# Mutating a nanobody against a Pseudonocardiaceae carrier domain-containing protein

Target sequence: MPTPAFDSILLRHLRFAPDGQPLEPDASLRELGLDSMRSVELLFDLEDHYQVTLDEEALNAATFATPRSLYDAVLRAGGSESGALAS

Starting nanobody, numbered sequentially along the chain: QVQLVESGGGLVQSGDSLRLSCTASGRSISGLIMGWYRQAPGKRRELVADINSGGIINYADSVKGRFTISRDNTKDTVYLQMNSLKPEDTAVYYCNALEEDAINLYWGKGTQVTVSS

Modelled complex:
């Protein structure tokens, strides 16, 4: 389940995210305004925050489809909320 | 599926020029967004320039007017012409490729550019 910390990073890169509403874990990121170039910047922010590197198999459209799928990829790469700011 | 190999880096003096090349193998670049990123010691990787499949180009403000990105789809190669180099341009430069409608993102291994004062 995506956390508020994850969502705050993600929201910086969404052009059409609704103001004042929670980000639904299964919402389409593409429909919320995530494009390919913004996805590269989002990737960098996530990798820096969680101190992980997503491999090439994770860098695909399915991974970036929803907040849930992207958060799950960060966790699979070894990210955790407890370790995010310690590095 | 796509391998990217950068070349052309080196040690140069302030004010010099360098030309970086990035050659793709495994598939054609004609449908891809191609880009150059750089990472200086102690800094995060940042966009330098990108060029989409239709030839639309973006530059970082710090390089605008000094760097030129171009692509040659017949050779599956993207170039970065770097003029008027400054010590602040010292970094590892990475080529990347991605699809416009999806995130299939590929990175090269990088090429070092060092600009001495």
């Amino acid at each position: 389940m995506p956390t508020p910390a994850f969502d705050s990073i993600l929201l910086r890169h969404l052009r059409f995210a609704p103001d004042g509403q929670p980000l639904e874990p299964d919402a389409s990121l593409r429909e919320l305004g995530l494009d390919s170039m913004r996805s590269v910047e989002l990737l960098f922010d996530l990798e820096d925050h969680y101190q992980v590197t997503l491999d090439e198999e994770a860098l695909n459209a399915a991974t970036f489809a929803t907040p849930r799928s992207l958060y799950d990829a960060v966790l699979r790469a070894g990210g955790s909320e407890s370790g995010a700011l310690a590095s | 599926q796509v391998q990217l190999v950068e070349s052309g880096g080196g040690l140069v003096q302030s004010g010099d020029s360098l030309r970086l090349s990035c050659t793709a193998s495994g598939r054609s670049i004609s449908g891809l967004i191609m880009g150059w990123y750089r990472q200086a010691p102690g800094k995060r990787r940042e966009l330098v320039a990108d060029i989409n499949s239709g030839g639309i180009i973006n530059y970082a403000d710090s390089v605008k007017g000094r760097f030129t990105i171009s692509r040659d789809n017949t050779k599956d190669t993207v170039y970065l012409q770097m003029n008027s180099l400054k010590p602040e341009d010292t970094a590892v430069y990475y080529c990347n490729a991605l699809e416009e409608d999806a995130i299939n993102l590929y990175w090269g291994k990088g090429t070092q550019v060092t600009v001495s004062s």

All structures and binding outcomes here are predictions from modelled interfaces, not measurements.

## Trial 1: Position 103

The first mutation put phenylalanine in place of Ile103, a binder CDR3 residue that packed against target Ser39 and Phe64 and formed a backbone hydrogen bond with Asn60. With it in place, predicted binding was stronger than for the starting design, and the variant became the running best.

The ring added contacts with target Ser36, Leu59 and Asn60, the backbone bond moved to Ala61, and the binder's Asn104 settled against Asn60. The larger nonpolar side chain probably covered this patch more fully.

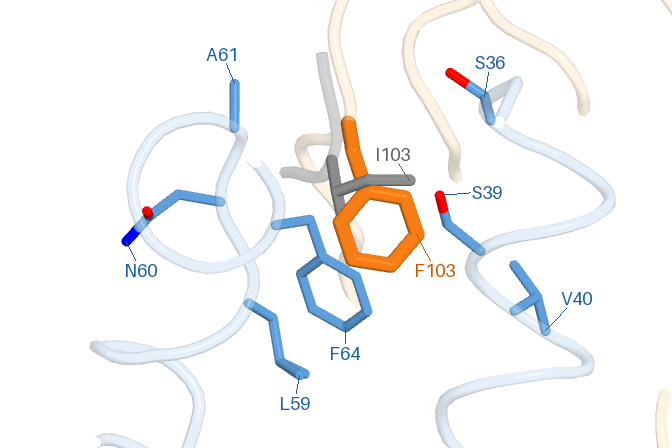
Phenylalanine in place of Ile103 near target Ser36, Leu59 and Phe64, with the old side chain gray, the new one orange and target residues blue. These views use one predicted model apiece and draw its polar contacts as dashes; the text follows the consensus of the predictions, so the two can differ.

## Trial 2: Positions 98 and 101

Two CDR3 mutations came together: glutamate in place of Leu98, which packed against target Ser36, Met37 and Val40, and tryptophan in place of Asp101, whose backbone hydrogen-bonded to target Arg30. When both were introduced, predicted binding declined sharply.

No reliable pose emerged. A charge against nonpolar residues was a plausible cause, but this trial could not separate the two mutations.

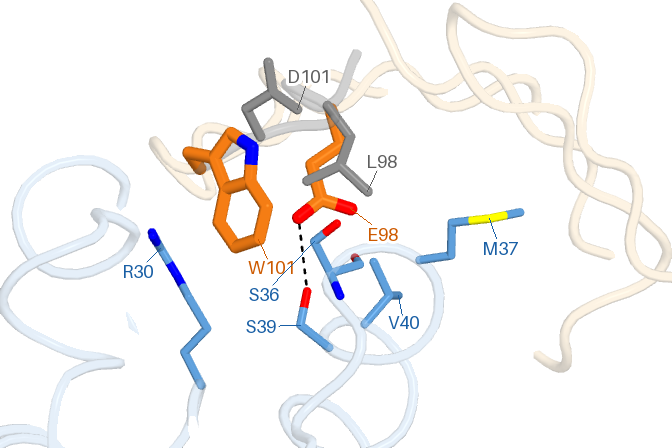
Glutamate in place of Leu98 and tryptophan in place of Asp101, with target Arg30, Ser36, Met37 and Val40.

## Trial 3: Position 104

Leucine in place of Asn104, which rested against target Asn60, gave a worse predicted binder.

The complex could not be modelled with confidence. Leucine is about the size of asparagine but lacks its polar amide, which may have suited this target loop better.

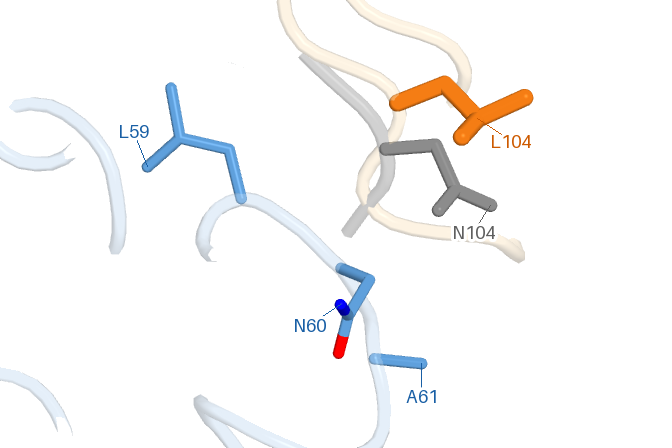
Leucine in place of Asn104, with target Leu59, Asn60 and Ala61.

## Trial 4: Position 50

The next variant had isoleucine in place of Asp50, a CDR2 residue that only grazed target Met37. The computed verdict was an impaired binder.

Its pose was uncertain. A nonpolar partner might seem suitable for methionine, and the faint original contact did not explain the loss.

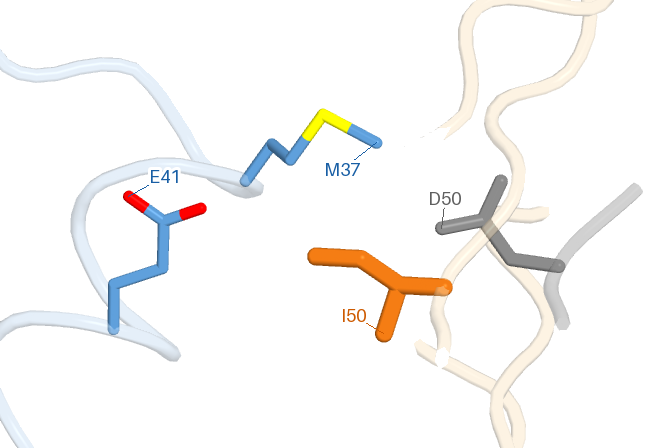
Isoleucine in place of Asp50, with target Met37 and Glu41.

## Trial 5: Position 33

Aspartate was put in place of Ile33, a CDR1 residue packed against target Met37. According to the model, this likely diminished binding.

No dependable pose was found. Methionine offers a carboxylate little compensation for shedding water, so this contact probably needed a nonpolar partner.

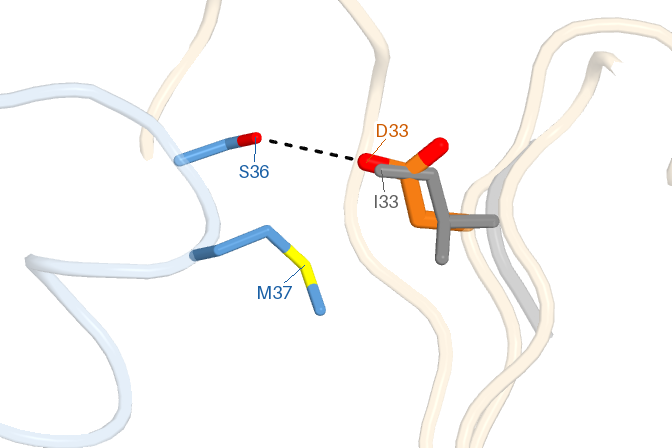
Aspartate in place of Ile33, with target Ser36 and Met37.

## Trial 6: Position 98

Glutamate in place of Leu98 was now tried alone, at the contact with target Ser36, Met37 and Val40. The binder showed a large loss in predicted affinity relative to the running best.

Again the pose was unresolved. This mutation was thus damaging even without the tryptophan of trial 2, presumably because it brought a charge onto a largely nonpolar helix face.

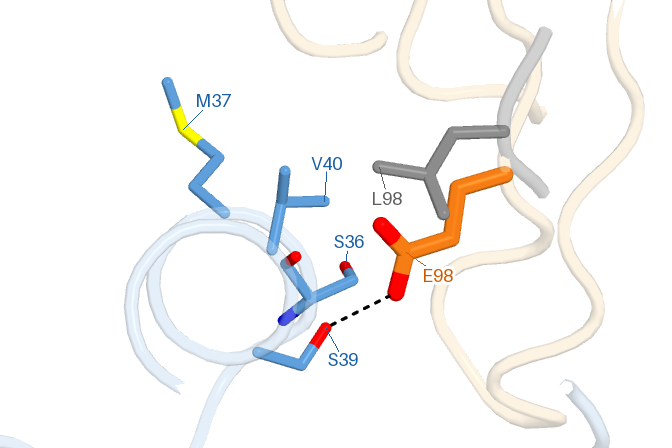
Glutamate in place of Leu98, with target Ser36, Met37 and Val40.

## Trial 7: Position 105

Isoleucine was put in place of Leu105, a CDR3 residue that packed against target Val40 and Leu59 and shared a backbone hydrogen bond with Leu59. With this mutation, predicted binding was far stronger, and the variant became the running best.

Ile105 kept those interactions and also reached target Phe64. The backbone of the binder's Ala102 gained a hydrogen bond to target Ser36, while its Phe103 lost the Ser39 contact and the bond to Ala61. Branching nearer the backbone may have fitted the hydrophobic patch better and favored an extended chain beside Leu59.

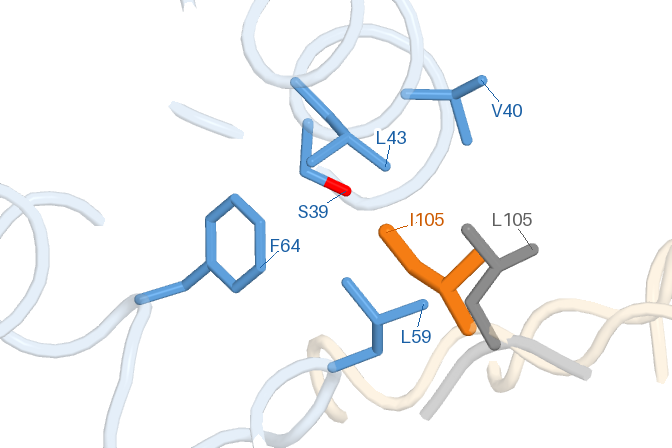
Isoleucine in place of Leu105, with target Val40, Leu43, Leu59 and Phe64.

## Trial 8: Position 100

Aspartate was put in place of Glu100, a CDR3 residue whose backbone hydrogen-bonded to target Ser36. When it entered the running best, predicted binding declined.

That bond survived, but the binder's Ala102 traded its own bond to Ser36 for one to target Ala61, which Phe103 now also touched. Shortening the side chain apparently shifted the loop, although the contacts did not show why this was costly.

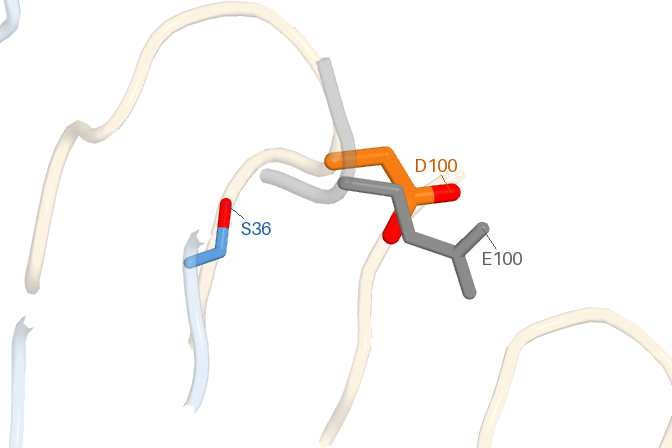
Aspartate in place of Glu100, with target Ser36.

## Trial 9: Positions 50 and 98

This trial combined glutamate in place of Asp50, which scarcely reached target Met37, with isoleucine in place of Leu98, which lay against Ser36, Met37 and Val40. The pair made a much worse predicted binder.

Glu50 now packed against Met37, while Ile98 touched only Ser36 and Val40. The binder's Ala102 lost its bond to Ser36, and its Asn104 gained one to the backbone of target Ala61. Methionine may have exchanged a nonpolar partner for a poorer, charged one, but neither mutation was tested alone.

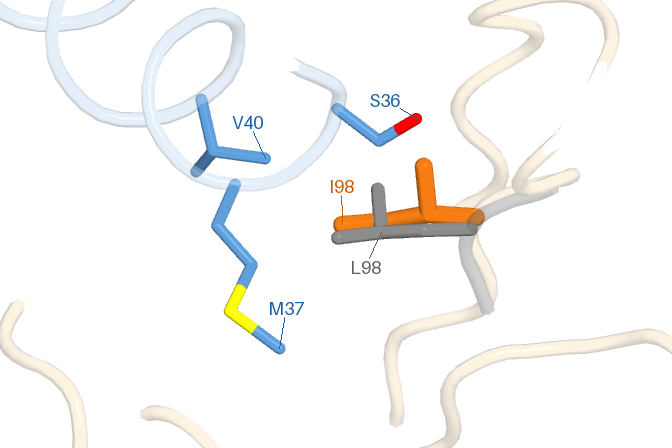
Isoleucine in place of Leu98, with target Ser36, Met37 and Val40.

## Trial 10: Position 103

Tyrosine was put in place of Phe103, which in the running best lay against target Arg30, Leu34, Asp35, Ser36 and Phe64. The modelled verdict was an impaired binder.

Tyr103 kept these contacts, added Ala61 and hydrogen-bonded to the backbone of Leu34. Extra contacts need not help: the new bond may not have repaid the cost of taking a hydroxyl out of water.

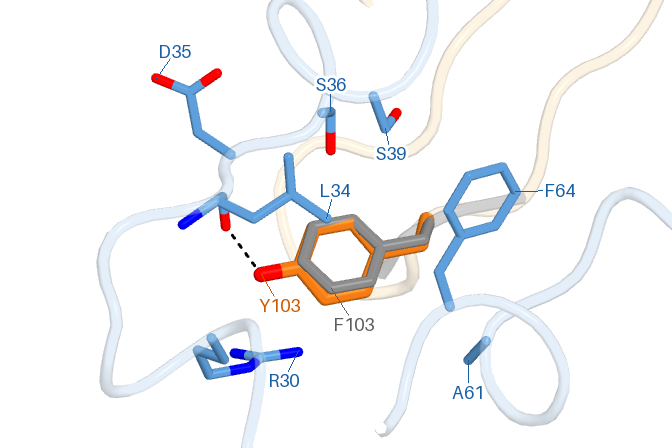
Tyrosine in place of Phe103, with target Arg30, Leu34, Ser36 and Phe64.

## Trial 11: Position 98

Tryptophan was put in place of Leu98, against target Ser36, Met37 and Val40. The model indicated that this likely diminished binding severely.

The binder could not be placed reliably. The indole was probably too bulky for the space beside the target helix.

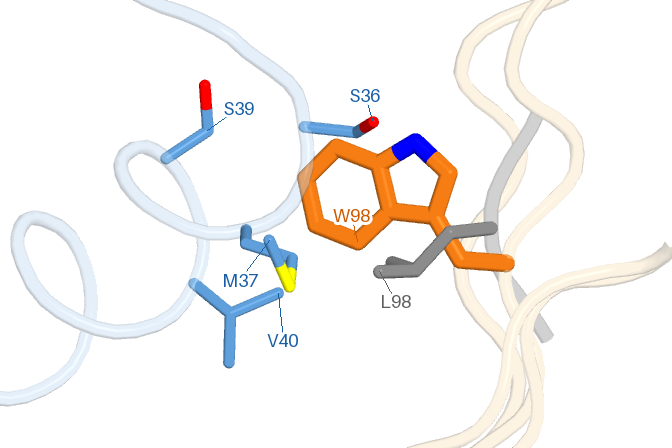
Tryptophan in place of Leu98, with target Ser36, Met37 and Val40.

## Trial 12: Position 98

Phenylalanine in place of Leu98 presented a smaller ring to the same three target residues. Afterward, the binder showed a large loss in predicted affinity.

This pose was also uncertain. Hydrophobicity alone seemed insufficient, perhaps because a flat ring could not reproduce leucine's forked shape.

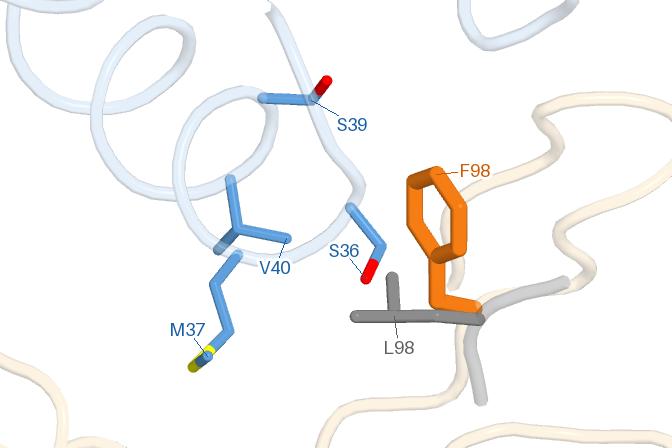
Phenylalanine in place of Leu98, with target Ser36, Met37 and Val40.

## Trial 13: Position 103

Tryptophan was put in place of Phe103, whose ring touched target Arg30, Leu34, Asp35, Ser36 and Phe64. With it in place, predicted binding was far weaker than for the running best.

Trp103 kept those neighbors and added Ala61, to which the binder's Ala102 also hydrogen-bonded. However, the binder's Glu99 and Glu100 lost their backbone bonds to target Ser36, and Asp101 lost its bond to Arg30. The larger ring probably pushed that stretch of CDR3 away.

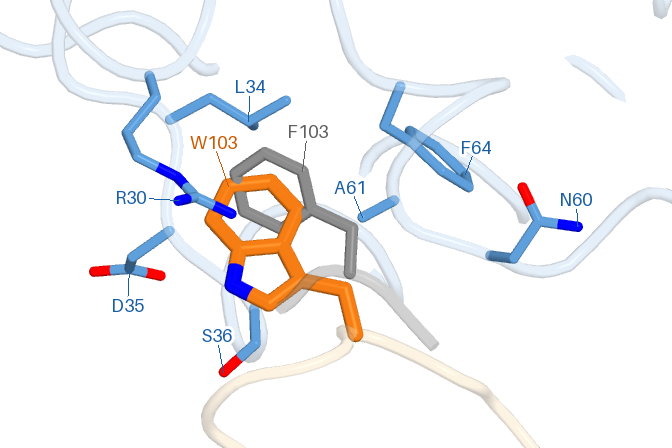
Tryptophan in place of Phe103, with target Arg30, Ser36, Ala61 and Phe64.

## Trial 14: Position 98

Alanine in place of Leu98 shortened the side chain facing target Ser36, Met37 and Val40. When it was introduced, predicted binding declined steeply.

No trustworthy pose resulted. A methyl group probably left the space unfilled. Together with the charged and aromatic replacements, this suggested a site that selected for size and shape as well as nonpolar character.

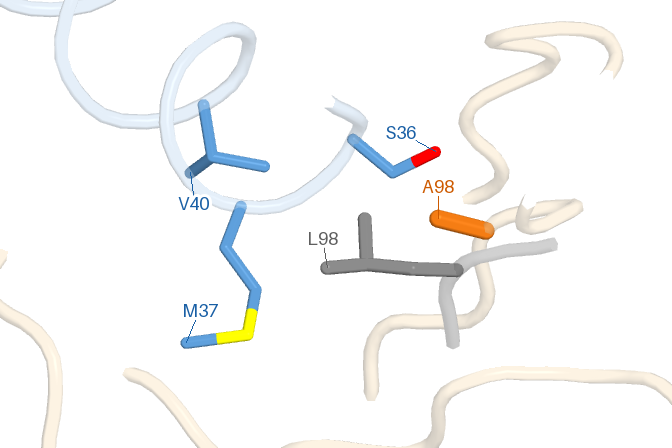
Alanine in place of Leu98, with target Ser36, Met37 and Val40.

## Trial 15: Position 104

Serine in place of Asn104, the binder residue resting on target Asn60, gave a worse predicted binder.

Ser104 only brushed target Leu59, Asn60 and Ala61, and the binder's Ala102 exchanged its bond to Ser36 for one to Ala61. Since leucine had also fared worse, the position may have needed both the reach and the polarity of asparagine.

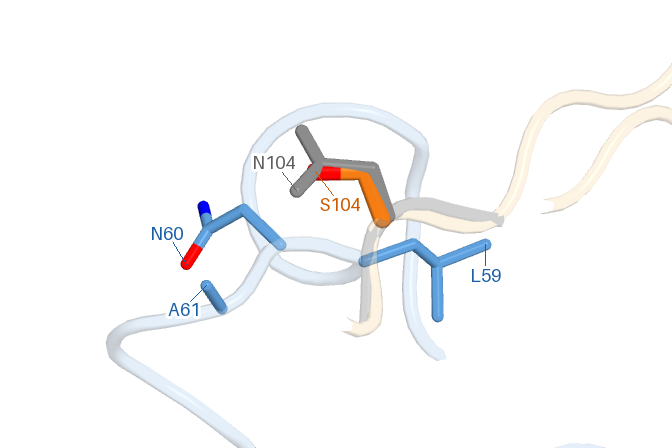
Serine in place of Asn104, with target Leu59, Asn60 and Ala61.

## Trial 16: Positions 58 and 105

This variant had leucine in place of Asn58, a CDR2 residue with no consistent target contact, and threonine in place of Ile105, which packed against target Val40, Leu59 and Phe64 and bonded to the Leu59 backbone. The computed verdict was a severely impaired binder.

The pose was not reliably defined. Threonine is branched like isoleucine but smaller and polar, so lost hydrophobic packing was plausible, although an effect of the new leucine could not be excluded.

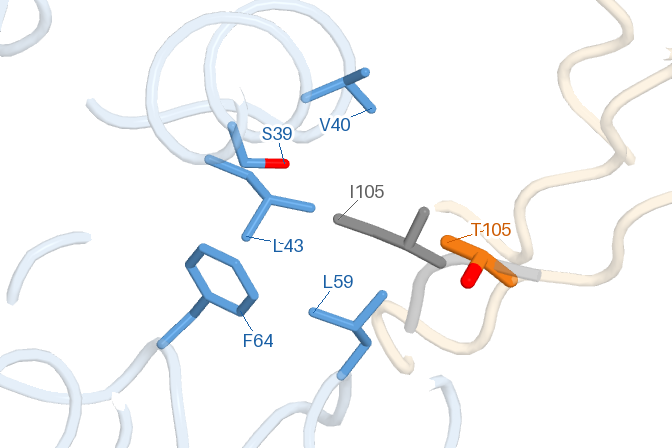
Threonine in place of Ile105, with target Val40, Leu59 and Phe64.

## Trial 17: Positions 102 and 103

Proline in place of Ala102 was combined with leucine in place of Phe103. The alanine's backbone had bonded to target Ser36, and the ring had touched Arg30, Leu34, Asp35, Ser36 and Phe64. According to the model, the pair likely enhanced binding, and it entered the running best.

Pro102 only skimmed target Ala61, while Leu103 packed against Ser36, Asn60, Ala61 and Phe64 and formed a backbone bond with Ala61. The backbone bonds from binder residues 99 to 102 gave way to a new arrangement, in which Glu100 bonded to target Arg30 and to both the backbone and side chain of Ser36. Proline may have stiffened the turn while leucine made room near Arg30, but their contributions were not separated.

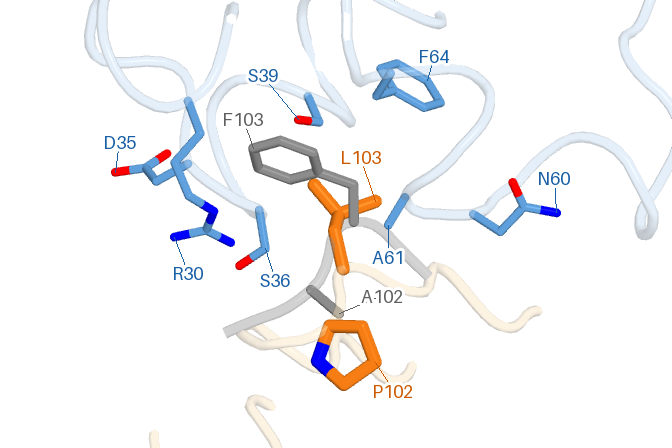
Proline in place of Ala102 and leucine in place of Phe103, with target Arg30, Ser36, Ala61 and Phe64.

## The resulting design

The best design overall had proline in place of Ala102, leucine in place of Ile103 and isoleucine in place of Leu105. Its interface was modelled confidently, and its predicted binding was far stronger than at the start.

Final sequence: QVQLVESGGGLVQSGDSLRLSCTASGRSISGLIMGWYRQAPGKRRELVADINSGGIINYADSVKGRFTISRDNTKDTVYLQMNSLKPEDTAVYYCNALEEDPLNIYWGKGTQVTVSS

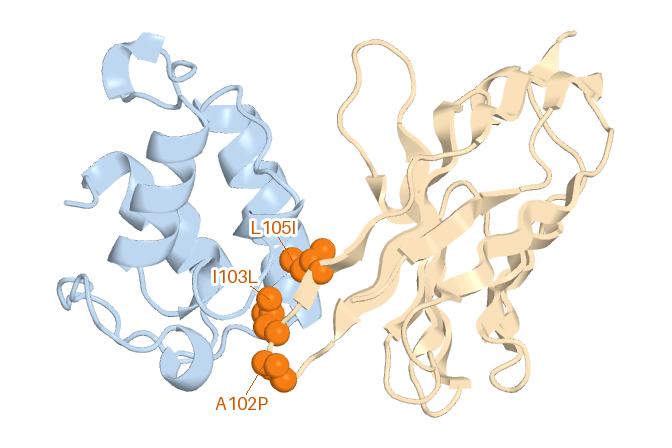
The whole final complex, with the target pale blue, the binder pale orange and the side chains that differ from the start as orange spheres.

## What the target favored

The predictions favored closely fitted aliphatic side chains on the binder: Ile33 against target Met37, Leu98 against Ser36, Met37 and Val40, and Ile105 against Val40, Leu59 and Phe64. At position 103, phenylalanine outdid isoleucine, and leucine did better still when paired with Pro102. Backbone hydrogen bonds joined binder residues 103 and 105 to target Ala61 and Leu59.

Among polar binder residues, the predictions preferred Asn104, Asp50 and Glu100, which in the final model formed a salt bridge with target Arg30. The framework, never mutated, completed the interface: Tyr37 and Trp107 covered target Val40 and Phe44, Arg44 and Arg45 lay against Phe44, and Arg44 paired with target Asp45.

The predictions argued against acidic residues at binder positions 33 and 98, aromatic rings or alanine at 98, tyrosine or tryptophan at 103, shorter side chains at 100 and 104, and nonpolar replacements at 50 and 104. They rewarded fit over added bulk or additional contacts.